Researcher: The target is a DinB family protein from Paenibacillus, with this sequence: MRDSYLFGLMLRSRNGIIQKVQTLPEEIRNVVPEGFNNSIHWQLGHLLTVTNHIVFQFAGKESVIPDHYKAFFGPSTKPADWTEEAPAWDTLIEELTRQCKLIEDTFGGKLQEPLTVKENFAKAETVGEILVMNISHESSHSGIINAMIKVLV

The starting design is a 70-residue minibinder: SSEERKRELKAELKEVAEELAILARMGDVDALEALMEAYWQINANLSEEELREAIRIARKKLEEAKRRHQ

Structure prediction before any mutation:
Amino acid sequence: MRDSYLFGLMLRSRNGIIQKVQTLPEEIRNVVPEGFNNSIHWQLGHLLTVTNHIVFQFAGKESVIPDHYKAFFGPSTKPADWTEEAPAWDTLIEELTRQCKLIEDTFGGKLQEPLTVKENFAKAETVGEILVMNISHESSHSGIINAMIKVLV
Amino acid sequence: SSEERKRELKAELKEVAEELAILARMGDVDALEALMEAYWQINANLSEEELREAIRIARKKLEEAKRRHQ
């Protein structure tokens, strides 16, 4: 697989998510729709947090987001359990944009490099493999966000 | 010992995670999220009590996932 194809797909996916959410009215950003366990605000933080974990940290790189984000946005978290003010919507959008650029800057030409976290949920062995898994995970959440928007707007 | 008990608890959490992995490969997004959480906790430096709680949560998620596929 060509590096430019993979990073291009990742960038288009991330930009598509940002485009559809960035102008949503403030009053729906934190609504948990009937039948869902979380909000669009949570979805943005979740994408940021999981991508940091499985792309940067599995590859032995330092976290590129604040450590406290996992308590708000990690797997199995939900807004109903938040006890403090969550990281701001605009901050998350800026970080999502920056993270995508950082991924290409960090891993361009390195898709065959082994991950340092050898035993992981994806059974991924290389940077390229975990990036593909991350795109798949992000695509699932993009679909969930689409459904949330249709219900709330 | 405490260290031996932690290894046993991590092995139990991994067993639950592998059952979640089967359901995640079938396309269950919630099972995938629970699987990621379990591995996140296996790779963390958790106490025995935290590991016991992680196992309880993972088993609950596994039961929920199994019911979705009945």

Modeller: All structures and effects here are computed predictions, with no binding measurements behind them.

Researcher: What does the binder mutation L32->A do?

Modeller: The mutant ranks about the same, so the starting design remains the current lead. In helix 2, L32 rests against target F121 and M133, while alanine keeps no steady contact. That packing appears dispensable.

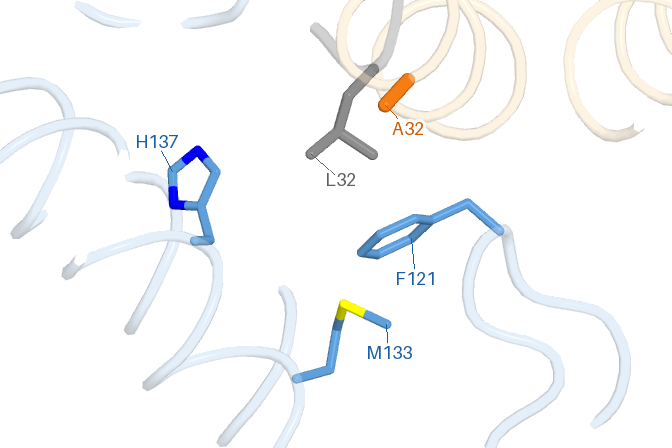
L32->A, with the old side chain gray, the new one orange, and target F121, M133 and H137 blue. Here and below, any dashes link polar atoms that lie close in one sampled model; the description keeps to bonds found in a majority of the models.

Researcher: And M36->F, one turn along that helix?

Modeller: It ranks worse. Methionine lies against target F121 and H137. Phenylalanine keeps F121 and trades H137 for target V50, H53, I54 and P75, while binder L32 loses touch with F121. The rigid ring may disturb the local fit despite reaching further.

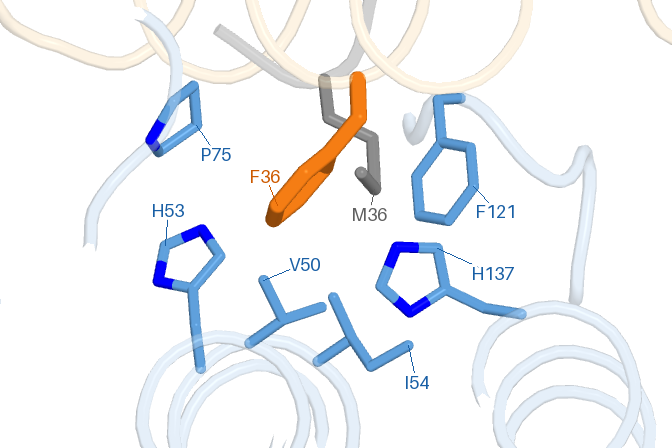
M36->F among target V50, H53, I54, P75, F121 and H137.

Researcher: What about L32->V together with E33->Y?

Modeller: The predicted effect is strongly negative. Originally, L32 touches target F121 and M133, and E33 hydrogen-bonds to target H46, H137 and H141. The mutant cannot be placed reliably on the target. Tyrosine probably suits that histidine cluster poorly, though this pair cannot separate the two mutations.

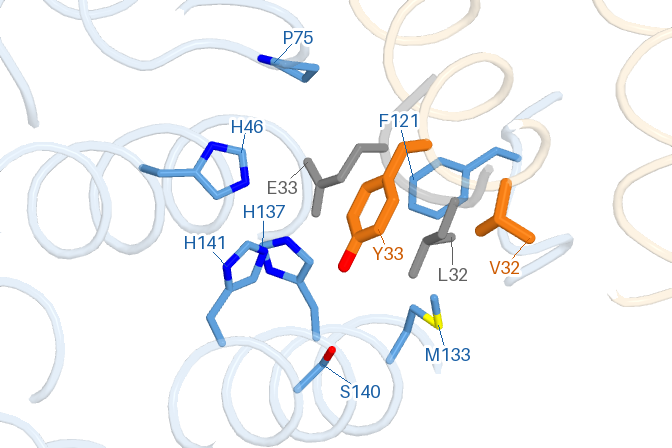
L32->V and E33->Y with target H46, F121, M133, H137 and H141.

Researcher: How does Y39->M fare?

Modeller: It is level by the score and is not kept. From helix 2, methionine covers target loop residues N120 and F121 as tyrosine does, suggesting that an aromatic ring is optional here.

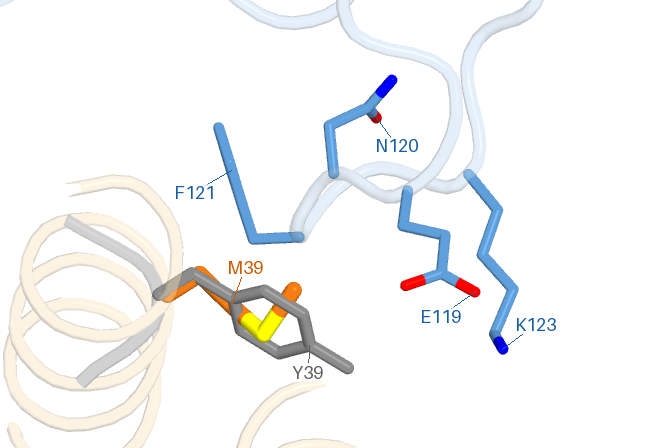
Y39->M beside target E119, N120, F121 and K123.

Researcher: What happens with E33->A?

Modeller: The modelled interaction gets much weaker. Alanine has no carboxylate to accept hydrogen bonds from target H46, H137 and H141, and no dependable binding arrangement emerges. As the only change, it points to those bonds as an anchor.

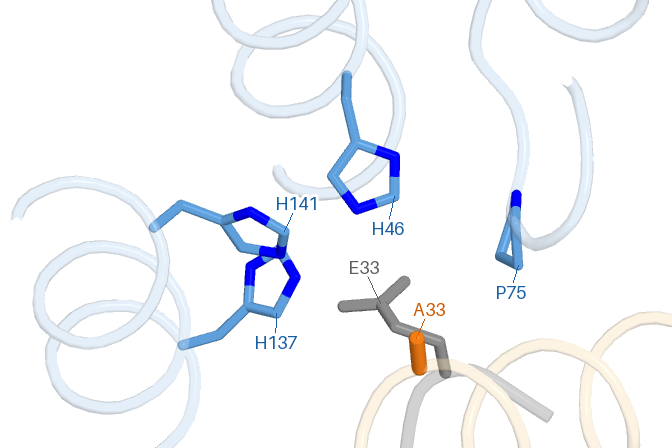
E33->A with target H46, P75, H137 and H141.

Researcher: And A21->R combined with M36->I?

Modeller: This mutant is far superior by the score and becomes the current lead. In helix 1, A21 has no stable partner, whereas arginine hydrogen-bonds to the backbone of target F121 and lies against target K123, despite their like charges. Isoleucine retains methionine's contacts with target F121 and H137, and binder Y39 now also touches target E119. The new hydrogen bond or the less flexible isoleucine could help, but neither mutation can be credited alone.

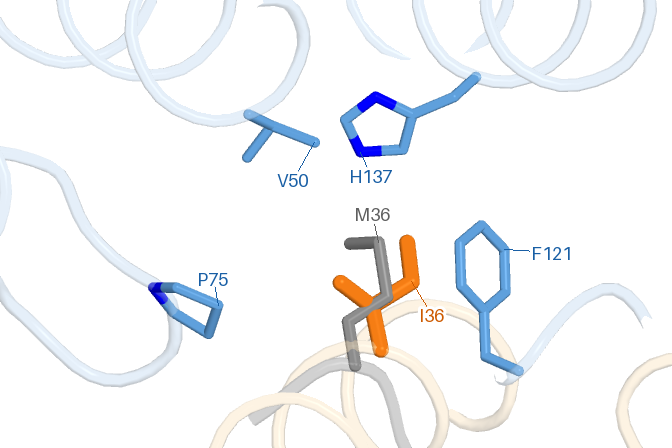
M36->I with target V50, P75, F121 and H137.

Researcher: On that background, what does Q41->D do?

Modeller: It ranks better, so D41 joins the current lead. Neither glutamine nor aspartate at this helix 2 position consistently touches the target, so the contacts leave the gain unexplained.

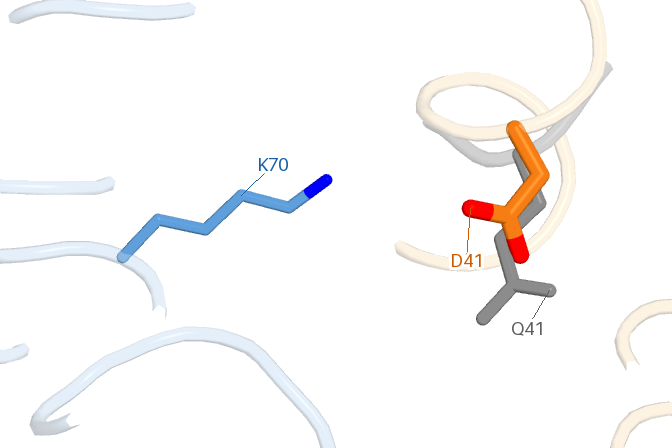
Q41->D shown with target K70.

Researcher: What about E37->W?

Modeller: It is far inferior by the score. In helix 2, glutamate rests on target P75 and hydrogen-bonds to target S76. Tryptophan spreads over target H46, V50, G74 and P75, but the S76 bond disappears, as does another from binder K61 to S76. Added bulk seems a poor exchange for polar contacts with this loop.

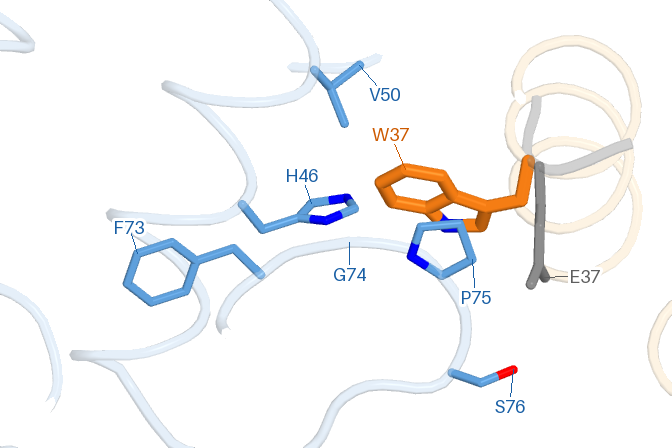
E37->W with target H46, V50, G74, P75 and S76.

Researcher: How does L32->V do by itself?

Modeller: The predicted effect is neutral, and leucine stays. The shorter valine gives up target F121 and M133, and binder K61 loses its bond to target S76, so these contacts look minor. This also suggests that E33->Y caused the earlier pair's decline, although the background now differs.

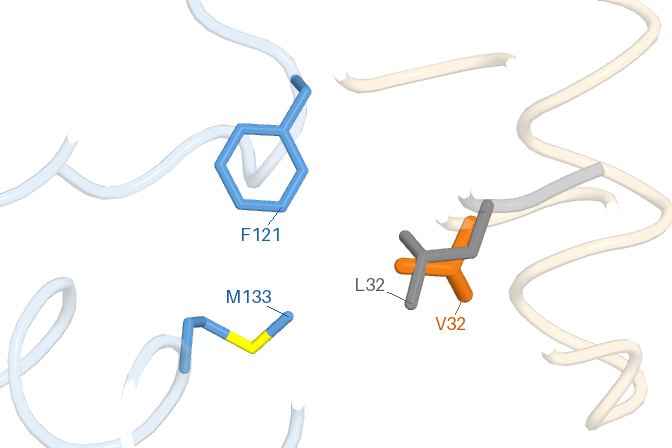
L32->V beside target F121 and M133.

Researcher: And R21->W with E37->Y?

Modeller: Together they rank far worse. Tryptophan still touches target K123 but lacks arginine's bond to the target F121 backbone. Tyrosine contacts target H46, G74 and P75 without glutamate's bond to target S76. Binder L32 also loses target M133, and binder K61 loses target S76. The pattern resembles E37->W, but either mutation could contribute.

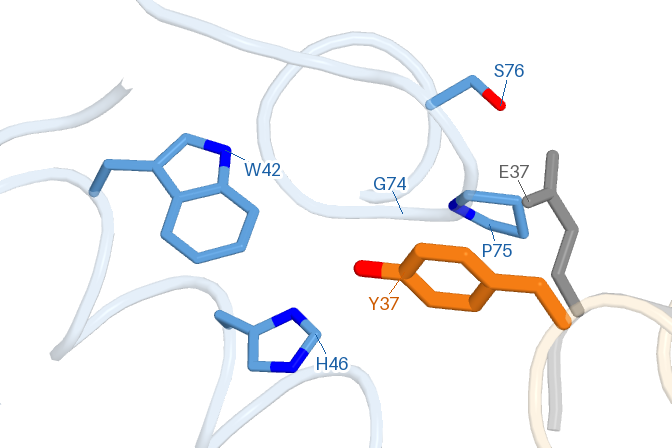
E37->Y with target W42, H46, G74, P75 and S76.

Researcher: What does Y39->R give?

Modeller: A much weaker modelled interaction. Tyrosine lies along target E119, N120 and F121, while the arginine mutant has no trustworthy placement. Since methionine was tolerated in the starting design, this site seems to need hydrophobic packing more than a positive charge, even with acidic E119 nearby.

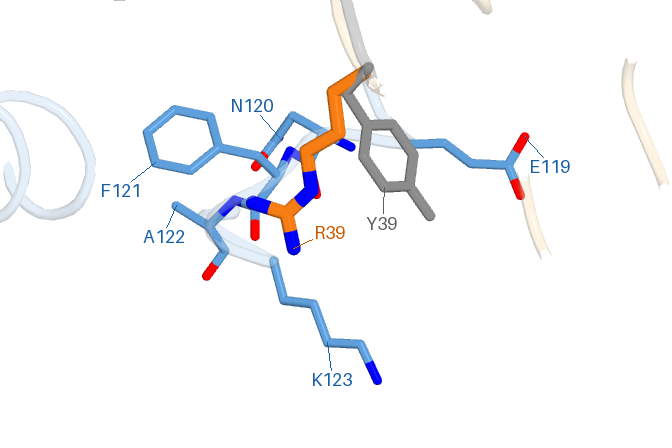
Y39->R, overlaid on the current lead's pose, with target E119, N120, F121 and K123.

Researcher: And its neighbour, W40->S?

Modeller: That ranks far worse. Tryptophan spans target H53, K70 and P75, whereas serine only grazes H53. Binder I36 also loses target H137, though binder V29 picks up target S140. Serine is probably too small to cover this surface.

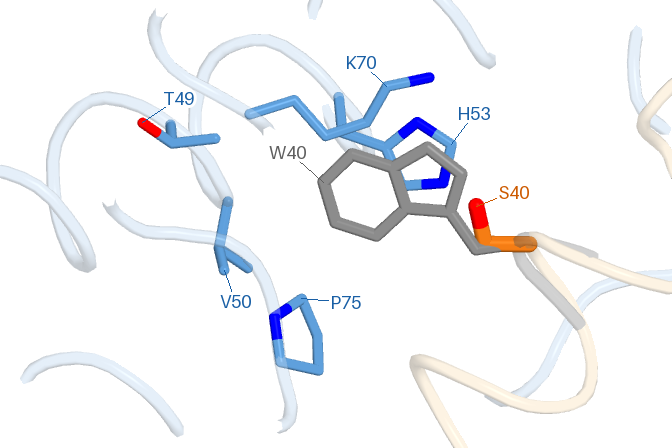
W40->S with target T49, V50, H53, K70 and P75.

Researcher: What about L35->F plus D41->N?

Modeller: The predicted effect is large and negative. In the current lead, L35 in helix 2 sits against target F121, and D41 has no lasting contact. The mutant's position is too uncertain to assign contacts. Phenylalanine might crowd F121, and asparagine might undo aspartate's benefit, but their shares are unknown.

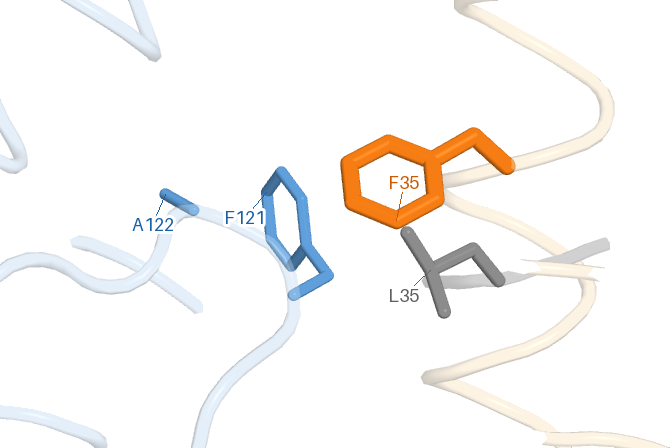
L35->F beside target F121 and A122.

Researcher: How does K14->L compare?

Modeller: It is inferior by the score. From helix 1, lysine forms a salt bridge with target E119, while uncharged leucine finds no regular partner. Losing that charge pair is the likely cost.

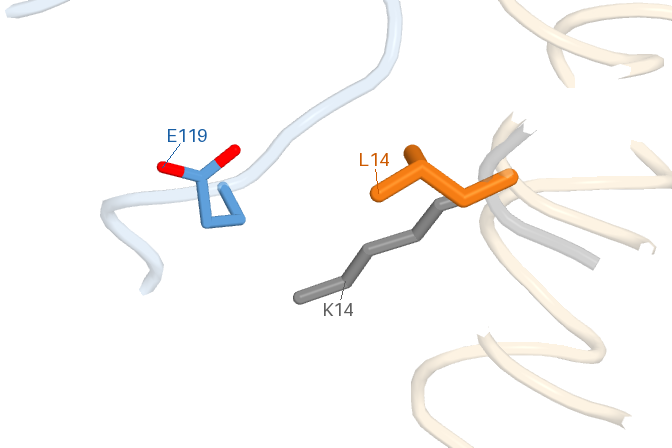
K14->L with target E119.

Researcher: What happens with W40->Y?

Modeller: The modelled interaction gets far weaker. Tyrosine keeps tryptophan's contacts with target H53, K70 and P75 and adds a hydrogen bond to the target T49 backbone, but binder N43 loses its bond to the target E119 backbone. The contacts hardly explain so large a drop. Taken with serine, it suggests that tryptophan's broad double ring matters.

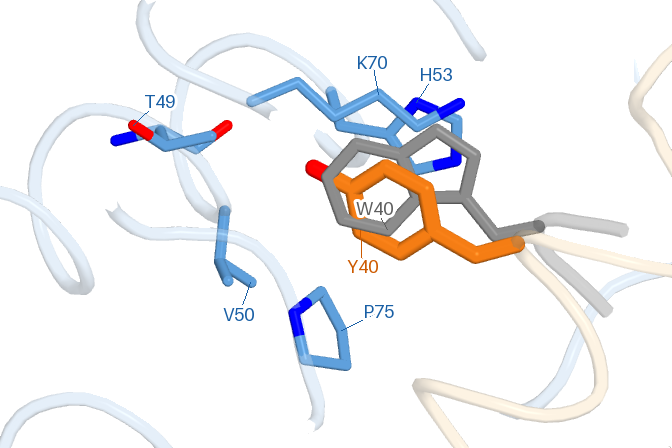
W40->Y with target T49, V50, H53, K70 and P75.

Researcher: And E33->D?

Modeller: The predicted effect is positive, and the mutation is kept. Aspartate preserves the hydrogen bonds to target H46, H137 and H141 with a side chain one carbon shorter. Binder V29 gains packing against target S140, H141 and I144, while binder L32 loses target M133 and binder K61 loses target S76. The shorter acid may draw this part of helix 2 closer to the target.

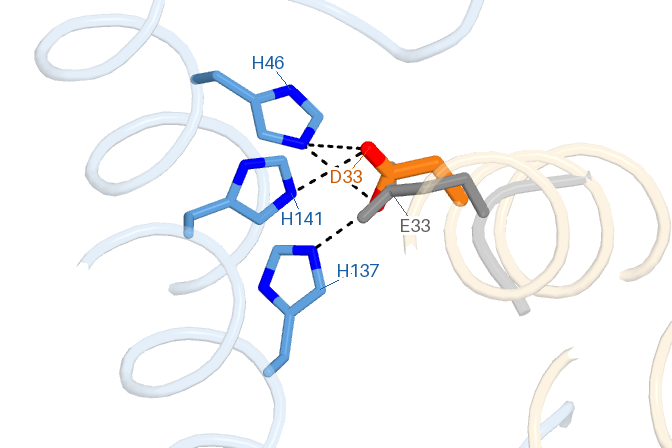
E33->D with target H46, H137 and H141.

Researcher: Which design is best overall?

Modeller: The one carrying A21->R, E33->D, M36->I and Q41->D. It ranks far better than the start, and its interface is predicted with confidence. Its sequence is: SSEERKRELKAELKEVAEELRILARMGDVDALDALIEAYWDINANLSEEELREAIRIARKKLEEAKRRHQ

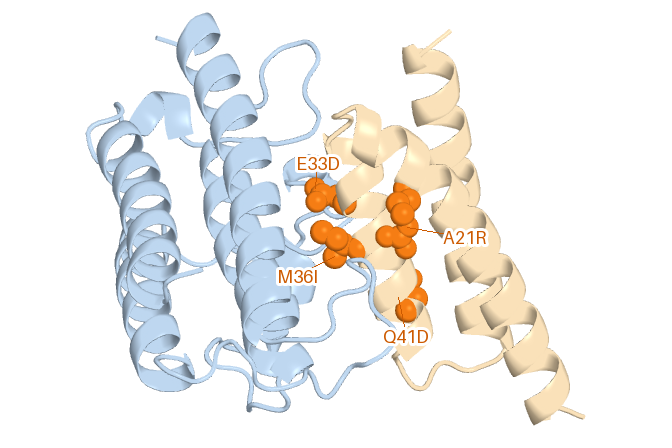
The final complex, with the target pale blue, the binder pale orange, and side chains that differ from the start as orange spheres.

Researcher: What does this target want from a binder?

Modeller: The predictions favor an acid at binder position 33, preferably aspartate, facing target H46, H137 and H141, and tryptophan at 40 across target H53, K70 and P75. Around target F121 they favor hydrophobic side chains: leucine at 35, isoleucine or methionine at 36, and tyrosine or methionine at 39. Position 32 tolerates smaller residues.

The favored polar links to the target's loops run from binder E37 to target S76 and from binder K14 to target E119. Binder R21, which reaches the target F121 backbone, is favored together with I36, and binder D41 helps for reasons that remain unclear.

In the binder, the predictions argue against removing the acid at 33 or the lysine at 14, shrinking 40, placing arginine at 39, or putting bulky aromatics at 36 or 37, even where those rings touch more of the target.